# Mutating a nanobody against ribonuclease P protein

The target was the ribonuclease P protein component from Bacteroidota: MADNSGSPDLLFAQTFSKDEKLTSKKAISLLFKEGKSFFKYPYKLIYSVTPAESQLPKVLISIPKKNFKKAVDRNKLKRQTREIYRKNKFLFGQEEEKFIPNHLGFIYVGKEKEDFSVLERSIIKLLKMFISKSKK

The starting binder was this nanobody, numbered sequentially along its chain: QVQLVESGGGLVQAGGSLRLSCAASGSISSFDILGWYRQAPGKQRDFLAVIQQSGEADYADSVKGRFTISRDNAKNTAYLQMNSLKVEDTAVYYCAAFMIGINMQWYWGQGTQVTVSS

Co-folded model of the target and the binder:
Amino acid sequence: MADNSGSPDLLFAQTFSKDEKLTSKKAISLLFKEGKSFFKYPYKLIYSVTPAESQLPKVLISIPKKNFKKAVDRNKLKRQTREIYRKNKFLFGQEEEKFIPNHLGFIYVGKEKEDFSVLERSIIKLLKMFISKSKK
Amino acid sequence: QVQLVESGGGLVQAGGSLRLSCAASGSISSFDILGWYRQAPGKQRDFLAVIQQSGEADYADSVKGRFTISRDNAKNTAYLQMNSLKVEDTAVYYCAAFMIGINMQWYWGQGTQVTVSS
């Protein structure tokens, strides 16, 4: 998907494709260095916004290895995070003036795996905080 | 090298108050997130409160309204004011610090015992 300006509105498709993954090493480094943030335990949302023509954010999900040494635990948290995001990214599209970040990072800062409902409340709150702040 | 040193723990009667301090020192002059966790015997380490450099804080539901986290960025120190203490607050309290970026990890103190007697 090279150009989102004429594409179907994937914000409502509840999918999470490879094109939505932030993989550029330089972009990830810049996001951590320069990105703005909102916080709702156990996630920190970091983001960057440019005057962008993109319809979809590129998303990083980071589960620190030092806190979760078993890959199965990290992969479960990543899957749960992706599921919640893909089902809720439509929130970016509900406003008349769509303010959509070009890069997002969900950084898991909890020491333990929290229950799915805790993860869900946090991610939804963070998305709503971004949308609310961006209208200001 | 990073060191976190907790202080202010001890024995207190139920209904009482304690103020914990956590001084962070070493090669990192400022942490993105400072926080407090606790661990009762036989249980996993529980989240209590965190505070960002901006002063924005978040709390576990179990301690909202009773505990207040604050930080002094100039001293690189976090504080936990604990009021209306209950016997179930008895635990080892750990200071924690988190850096976002290249070396994304939690740093932990050694812990300070808080014992609440009825």

All structures and outcomes here were computed, not measured, and real binding may differ.

1. Ile102Lys and Asn103Asp, both in CDR3, were predicted to bind more tightly than the starting nanobody, which could not be placed reliably on the target. The binder now settled into position, with Asp103 forming a salt bridge to Lys66 in a target loop. Lys102 found no consistent partner, so the new negative charge was the likelier contributor, though neither mutation was tested alone. This design became the reference.

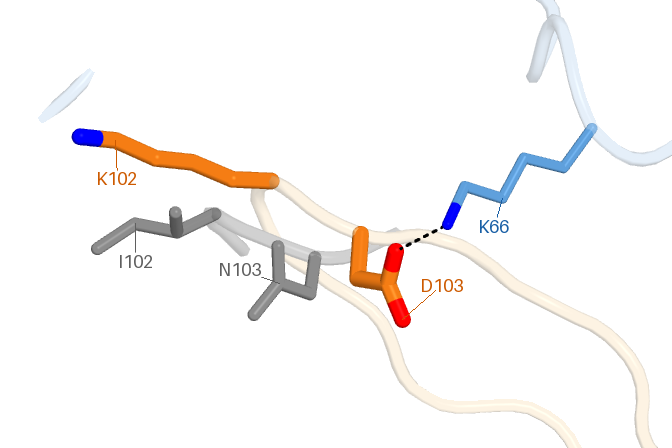
Asn103Asp and Ile102Lys are shown with target Lys66, with old side chains in gray, new ones in orange and target residues in blue. Here and below, any dashes link polar atoms that lie close in one sampled model; the text goes by what most predictions agree on, which may be fewer bonds.

2. Ile100Asp and Trp106Thr in CDR3 ranked lower than the reference. Ile100 had rested against the target's Phe32 and Lys44, while Trp106 lay against target Asn67 and Val109 and hydrogen-bonded to the Val109 backbone. With smaller, polar residues in their places, the binder's position became uncertain, probably because hydrophobic contact was lost. Both mutations were dropped.

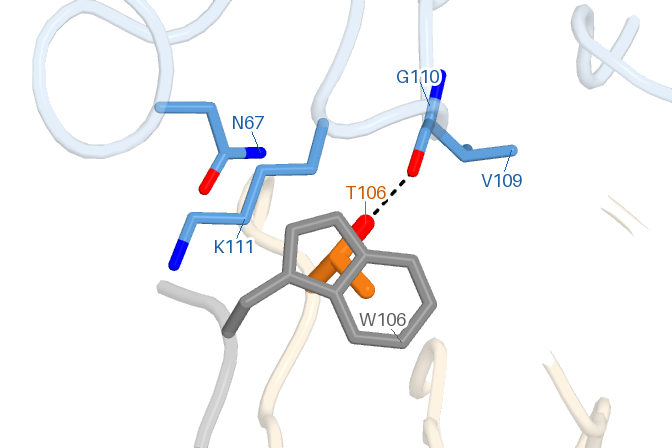
Trp106Thr is shown with target Asn67, Val109, Gly110 and Lys111.

3. Asp58Thr in CDR2, with Phe98Tyr and Gly101Ser in CDR3, came out behind in the prediction. Asp58 had made a salt bridge to target Lys40 and a hydrogen bond to the backbone of target Tyr41. Phe98 had touched target Pro64 and Val109, and Gly101 had grazed target Phe32. No dependable binding mode remained. Threonine cannot form the salt bridge, which is one plausible cause, and the reference stood.

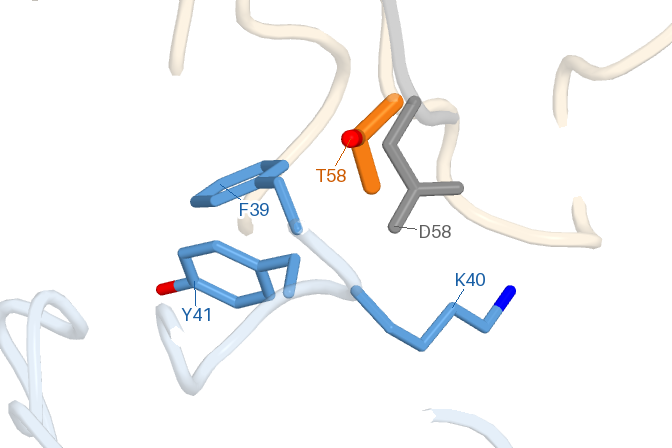
Asp58Thr is overlaid on the reference pose, near target Phe39, Lys40 and Tyr41.

4. The pairing of Asp58His and Phe98Trp was predicted to bind much more weakly. Histidine removed the negative charge facing target Lys40, while tryptophan enlarged the ring beside target Pro64 and Val109. The complex was too uncertain to read new contacts from, and this design alone could not separate the two effects. It was discarded.

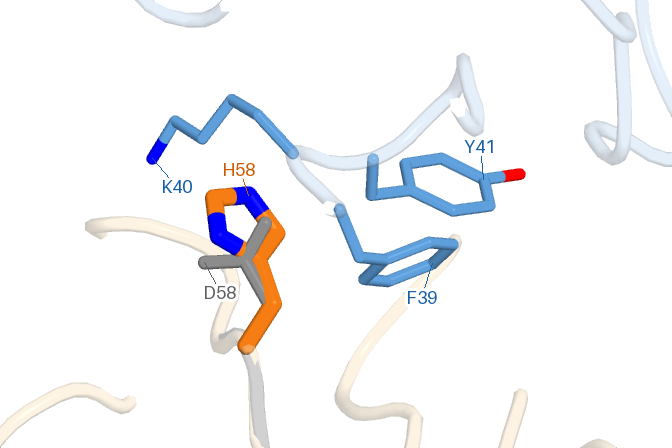
Asp58His is superimposed on the reference pose, with target Phe39, Lys40 and Tyr41.

5. Gln52Leu and Glu56Gln in CDR2, together with Phe98Trp, were predicted to bind far better. Gln52 had touched target Phe39 and hydrogen-bonded to target Lys44, whereas Leu52 lay along Ser37, Phe38 and Phe39 of a target strand. Glu56 had only brushed the target, but Gln56 hydrogen-bonded to the Phe39 backbone. Trp98 kept the contact with target Val109 and exchanged Pro64 for Asn67.

The interface also shifted elsewhere. Binder Asp32 gained a salt bridge to target Lys44, and the framework's Gln44 and Phe47 reached target Glu112 and Phe39, respectively. Binder Ile33 lost target Val109, and binder Tyr37 lost target Tyr41 and Lys111. A closer fit around the aromatic strand may explain the gain, though no single mutation could be credited. Trp98's presence here also cast suspicion on His58 in design 4. This became the new reference.

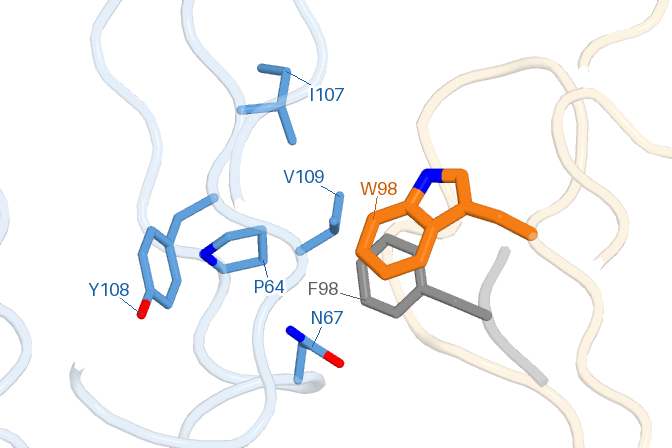
Phe98Trp is shown among target Pro64, Asn67, Ile107, Tyr108 and Val109.

6. Asp32Asn in CDR1 and Asp58Glu were computed to be strongly unfavorable together. The binder's two aspartates had paired with target Lys44 and Lys40, respectively. Asparagine removed one charge, and glutamate held the other farther out, possibly disturbing the hydrogen bond to the target's Tyr41 backbone. The binder lost its defined position, and neither mutation was kept.

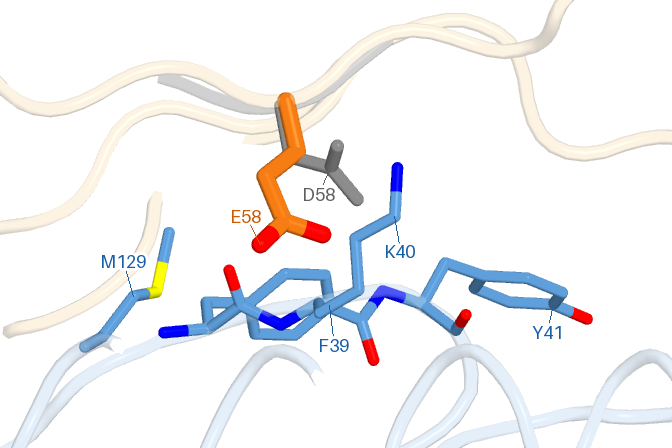
Asp58Glu is laid onto the reference pose, beside target Phe39, Lys40, Tyr41 and Met129.

7. With Leu52Tyr and Asp103Lys, the design ranked far lower and had no trustworthy placement. Lysine put a positive charge where Asp103 had paired with target Lys66, likely turning attraction into repulsion. Tyrosine may also have been too bulky for leucine's spot against target Ser37, Phe38 and Phe39. The reference was unchanged.

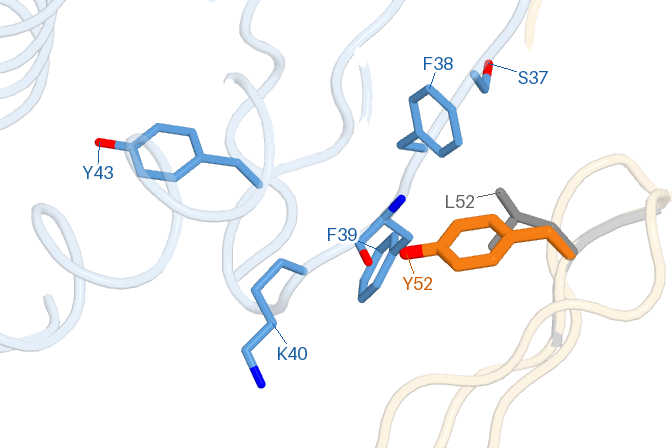
Leu52Tyr is overlaid on the reference pose, with target Ser37, Phe38, Phe39, Lys40 and Tyr43.

8. Val50Met and Gln56Glu in CDR2 were predicted to bind much worse. Val50 had sat against the target's Phe39, and Gln56 had hydrogen-bonded to that residue's backbone. The longer methionine may have crowded the site, while glutamate, the original residue, lacks glutamine's ability to donate a side-chain hydrogen bond. No clear binding mode emerged, and both were set aside.

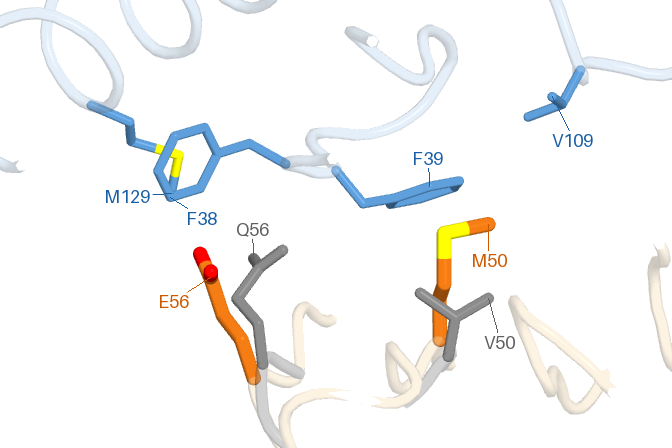
Val50Met and Gln56Glu are placed on the reference pose, near target Phe38, Phe39, Val109 and Met129.

9. Trp98Tyr combined with Lys102Ala came out far behind in the prediction. Trp98 had covered target Asn67 and Val109, and Lys102 had by now come to lie against Phe32 in a target helix. Both replacements were smaller, so reduced contact could explain why the binder no longer docked reliably. Neither was carried forward.

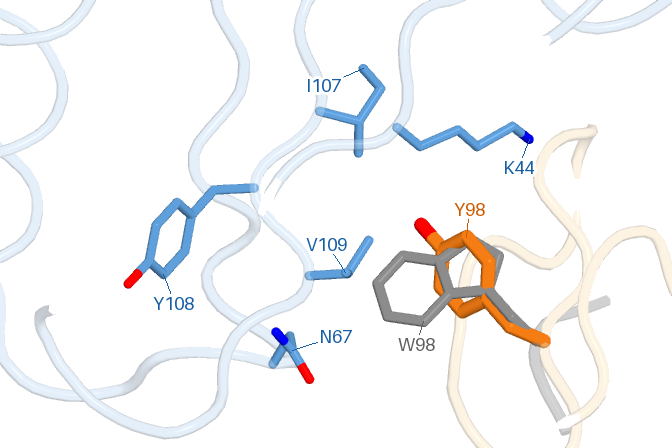
Trp98Tyr is superimposed on the reference pose, with target Lys44, Asn67, Ile107, Tyr108 and Val109.

10. For Met104Gln and Trp106Tyr, predicted binding was much weaker and the placement doubtful. Met104 had nestled among target Phe32, Pro64 and Ile107, a nonpolar patch that probably suits glutamine poorly. Trp106 had touched target Val109 and Lys111 and hydrogen-bonded to the Val109 backbone. Tyrosine is aromatic too, but lacks the indole NH that likely supplied that bond. The reference stayed.

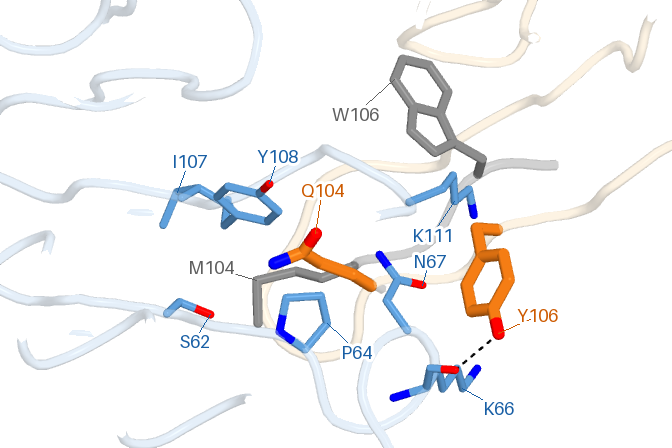
Met104Gln and Trp106Tyr are shown with target Ser62, Pro64, Lys66, Asn67, Ile107, Tyr108 and Lys111.

11. Gly101Ala and Asp103Gly ranked far below the reference. Glycine at 103 could not make the salt bridge to target Lys66 and may have loosened CDR3. Alanine added a methyl group where Gly101 had only skimmed target Phe32. As in design 7, a variant lacking Asp103 had no reliable position, and it was dropped.

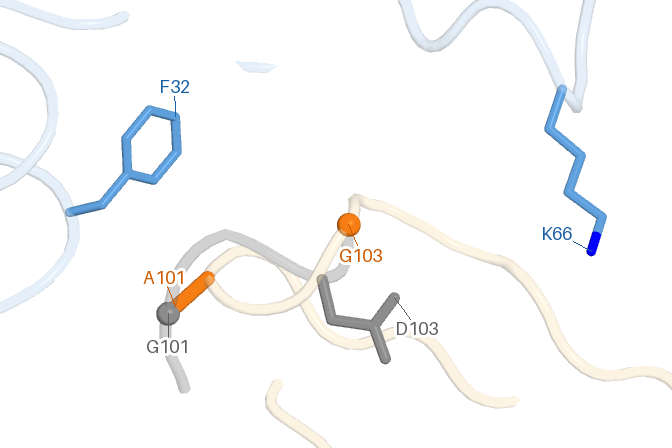
Asp103Gly and Gly101Ala are shown with target Phe32 and Lys66.

12. Together, Asp32Ser and Gly101Gln were computed to be highly unfavorable. Serine removed the binder's charge opposite target Lys44, and glutamine put a long side chain near target Phe32, where the loop may have needed glycine's flexibility. The binding mode became unclear, and the reference was retained.

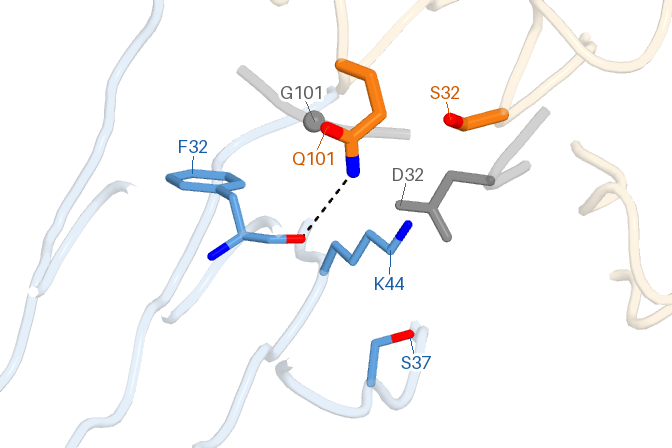
Asp32Ser and Gly101Gln are shown with target Phe32, Ser37 and Lys44.

13. Ile33Leu in CDR1, with Leu52Tyr and Trp106Asn, was predicted to bind far more weakly. Ile33 and Leu52 had both touched target Phe39, and Trp106 had lain against target Val109 and Lys111. The first swap was conservative, but the others added bulk at the strand and removed a large ring, making them likelier reasons for the unresolved placement. The design was discarded.

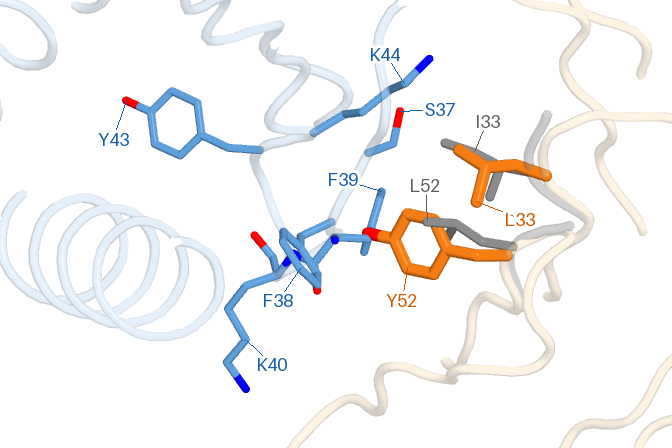
Leu52Tyr and Ile33Leu are laid onto the reference pose, with target Ser37, Phe38, Phe39, Lys40, Tyr43 and Lys44.

14. Ile33Leu and Lys102Arg came out ahead in the prediction. Leu33 kept isoleucine's contact with target Phe39 and also reached target Lys44, while Arg102 lay against target Phe32 as lysine had. Leucine's different branching may have fitted better, and arginine's flat guanidinium group can suit an aromatic neighbor, but their contributions were not separated. This design became the reference.

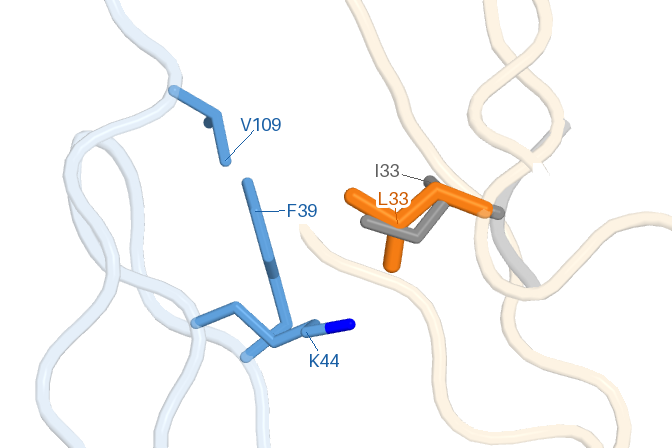
Ile33Leu is shown with target Phe39, Lys44 and Val109.

15. Leu52Gln, Gly101Leu and Gln105Arg ranked much lower, although the binder still had a defined position. Gln52 hydrogen-bonded to target Ser37 and touched Phe39, but gave up leucine's contact with Phe38. Leu101 found no steady partner. Arg105 lay against target Lys66 as glutamine had, bringing like charges together. Binder Phe47 also lost target Phe39, and Trp106 lost target Lys111. A looser fit and charge repulsion may both have contributed, and none of the three was kept.

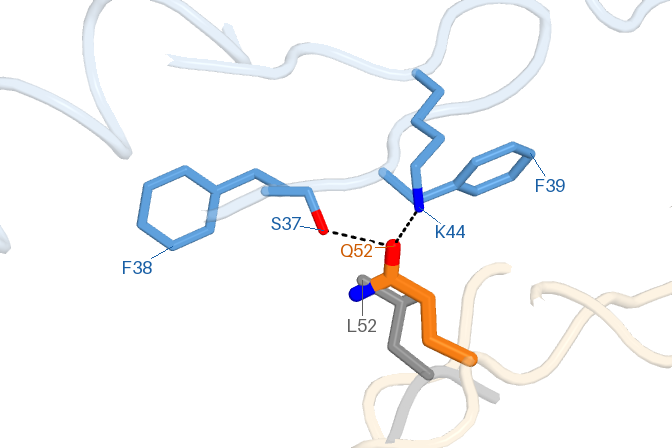
Leu52Gln is shown with target Ser37, Phe38, Phe39 and Lys44.

16. Asp32Thr with Leu52Trp was predicted to bind far worse. Threonine could not replace the salt bridge from binder Asp32 to target Lys44, and tryptophan was probably too large for leucine's place along target Ser37, Phe38 and Phe39. The complex could not be modelled with any certainty, and the reference stood.

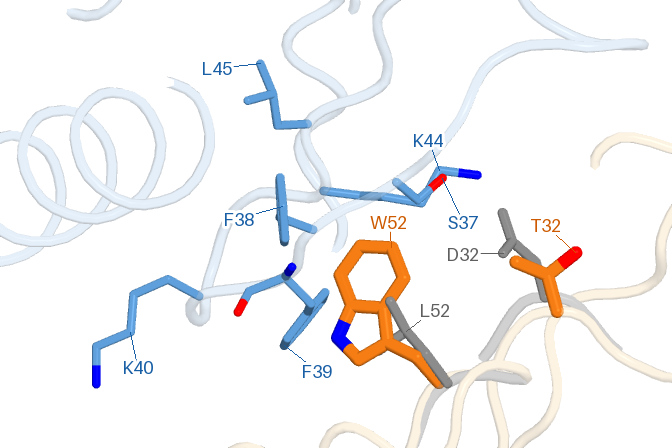
Leu52Trp and Asp32Thr are overlaid on the reference pose, with target Ser37, Phe38, Phe39, Lys40, Lys44 and Leu45.

Design 14 was the best overall, with a confidently modelled interface and far better predicted binding than the start. It carried Ile33Leu, Gln52Leu, Glu56Gln, Phe98Trp, Ile102Arg and Asn103Asp: QVQLVESGGGLVQAGGSLRLSCAASGSISSFDLLGWYRQAPGKQRDFLAVILQSGQADYADSVKGRFTISRDNAKNTAYLQMNSLKVEDTAVYYCAAWMIGRDMQWYWGQGTQVTVSS

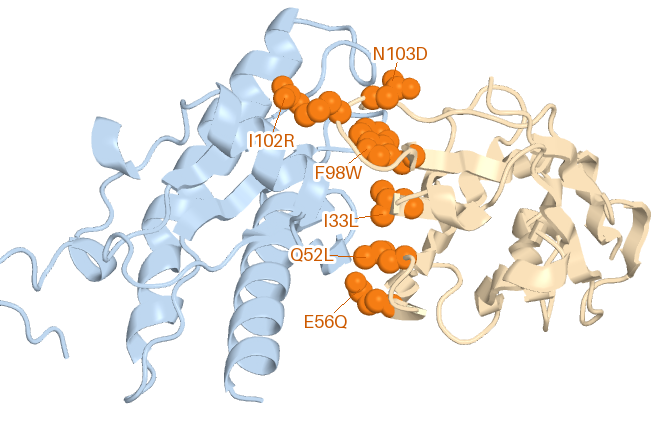
The whole final complex is shown with the target in pale blue, the binder in pale orange and side chains that differ from the start as orange spheres.

The predictions favored a binder that met the target's lysines with aspartates: binder Asp32 with target Lys44, Asp58 with Lys40, and Asp103 with Lys66. Around target Phe39, they favored moderately sized hydrophobic side chains at binder Leu33, Val50 and Leu52, supported by the framework's Phe47, with Gln56 hydrogen-bonding to the target backbone. In CDR3, they favored the large rings of Trp98 and Trp106 against target Val109, nonpolar Met104 against target Phe32 and Pro64, and a long side chain such as Arg102 beside target Phe32.

Mutations always came in groups, so these preferences are inferences. They suggest that a binder for this target should avoid replacing any of the three aspartates, adding positive charge next to target Lys66, putting an aromatic or polar residue at 52, shrinking either CDR3 tryptophan, or adding a side chain at Gly101.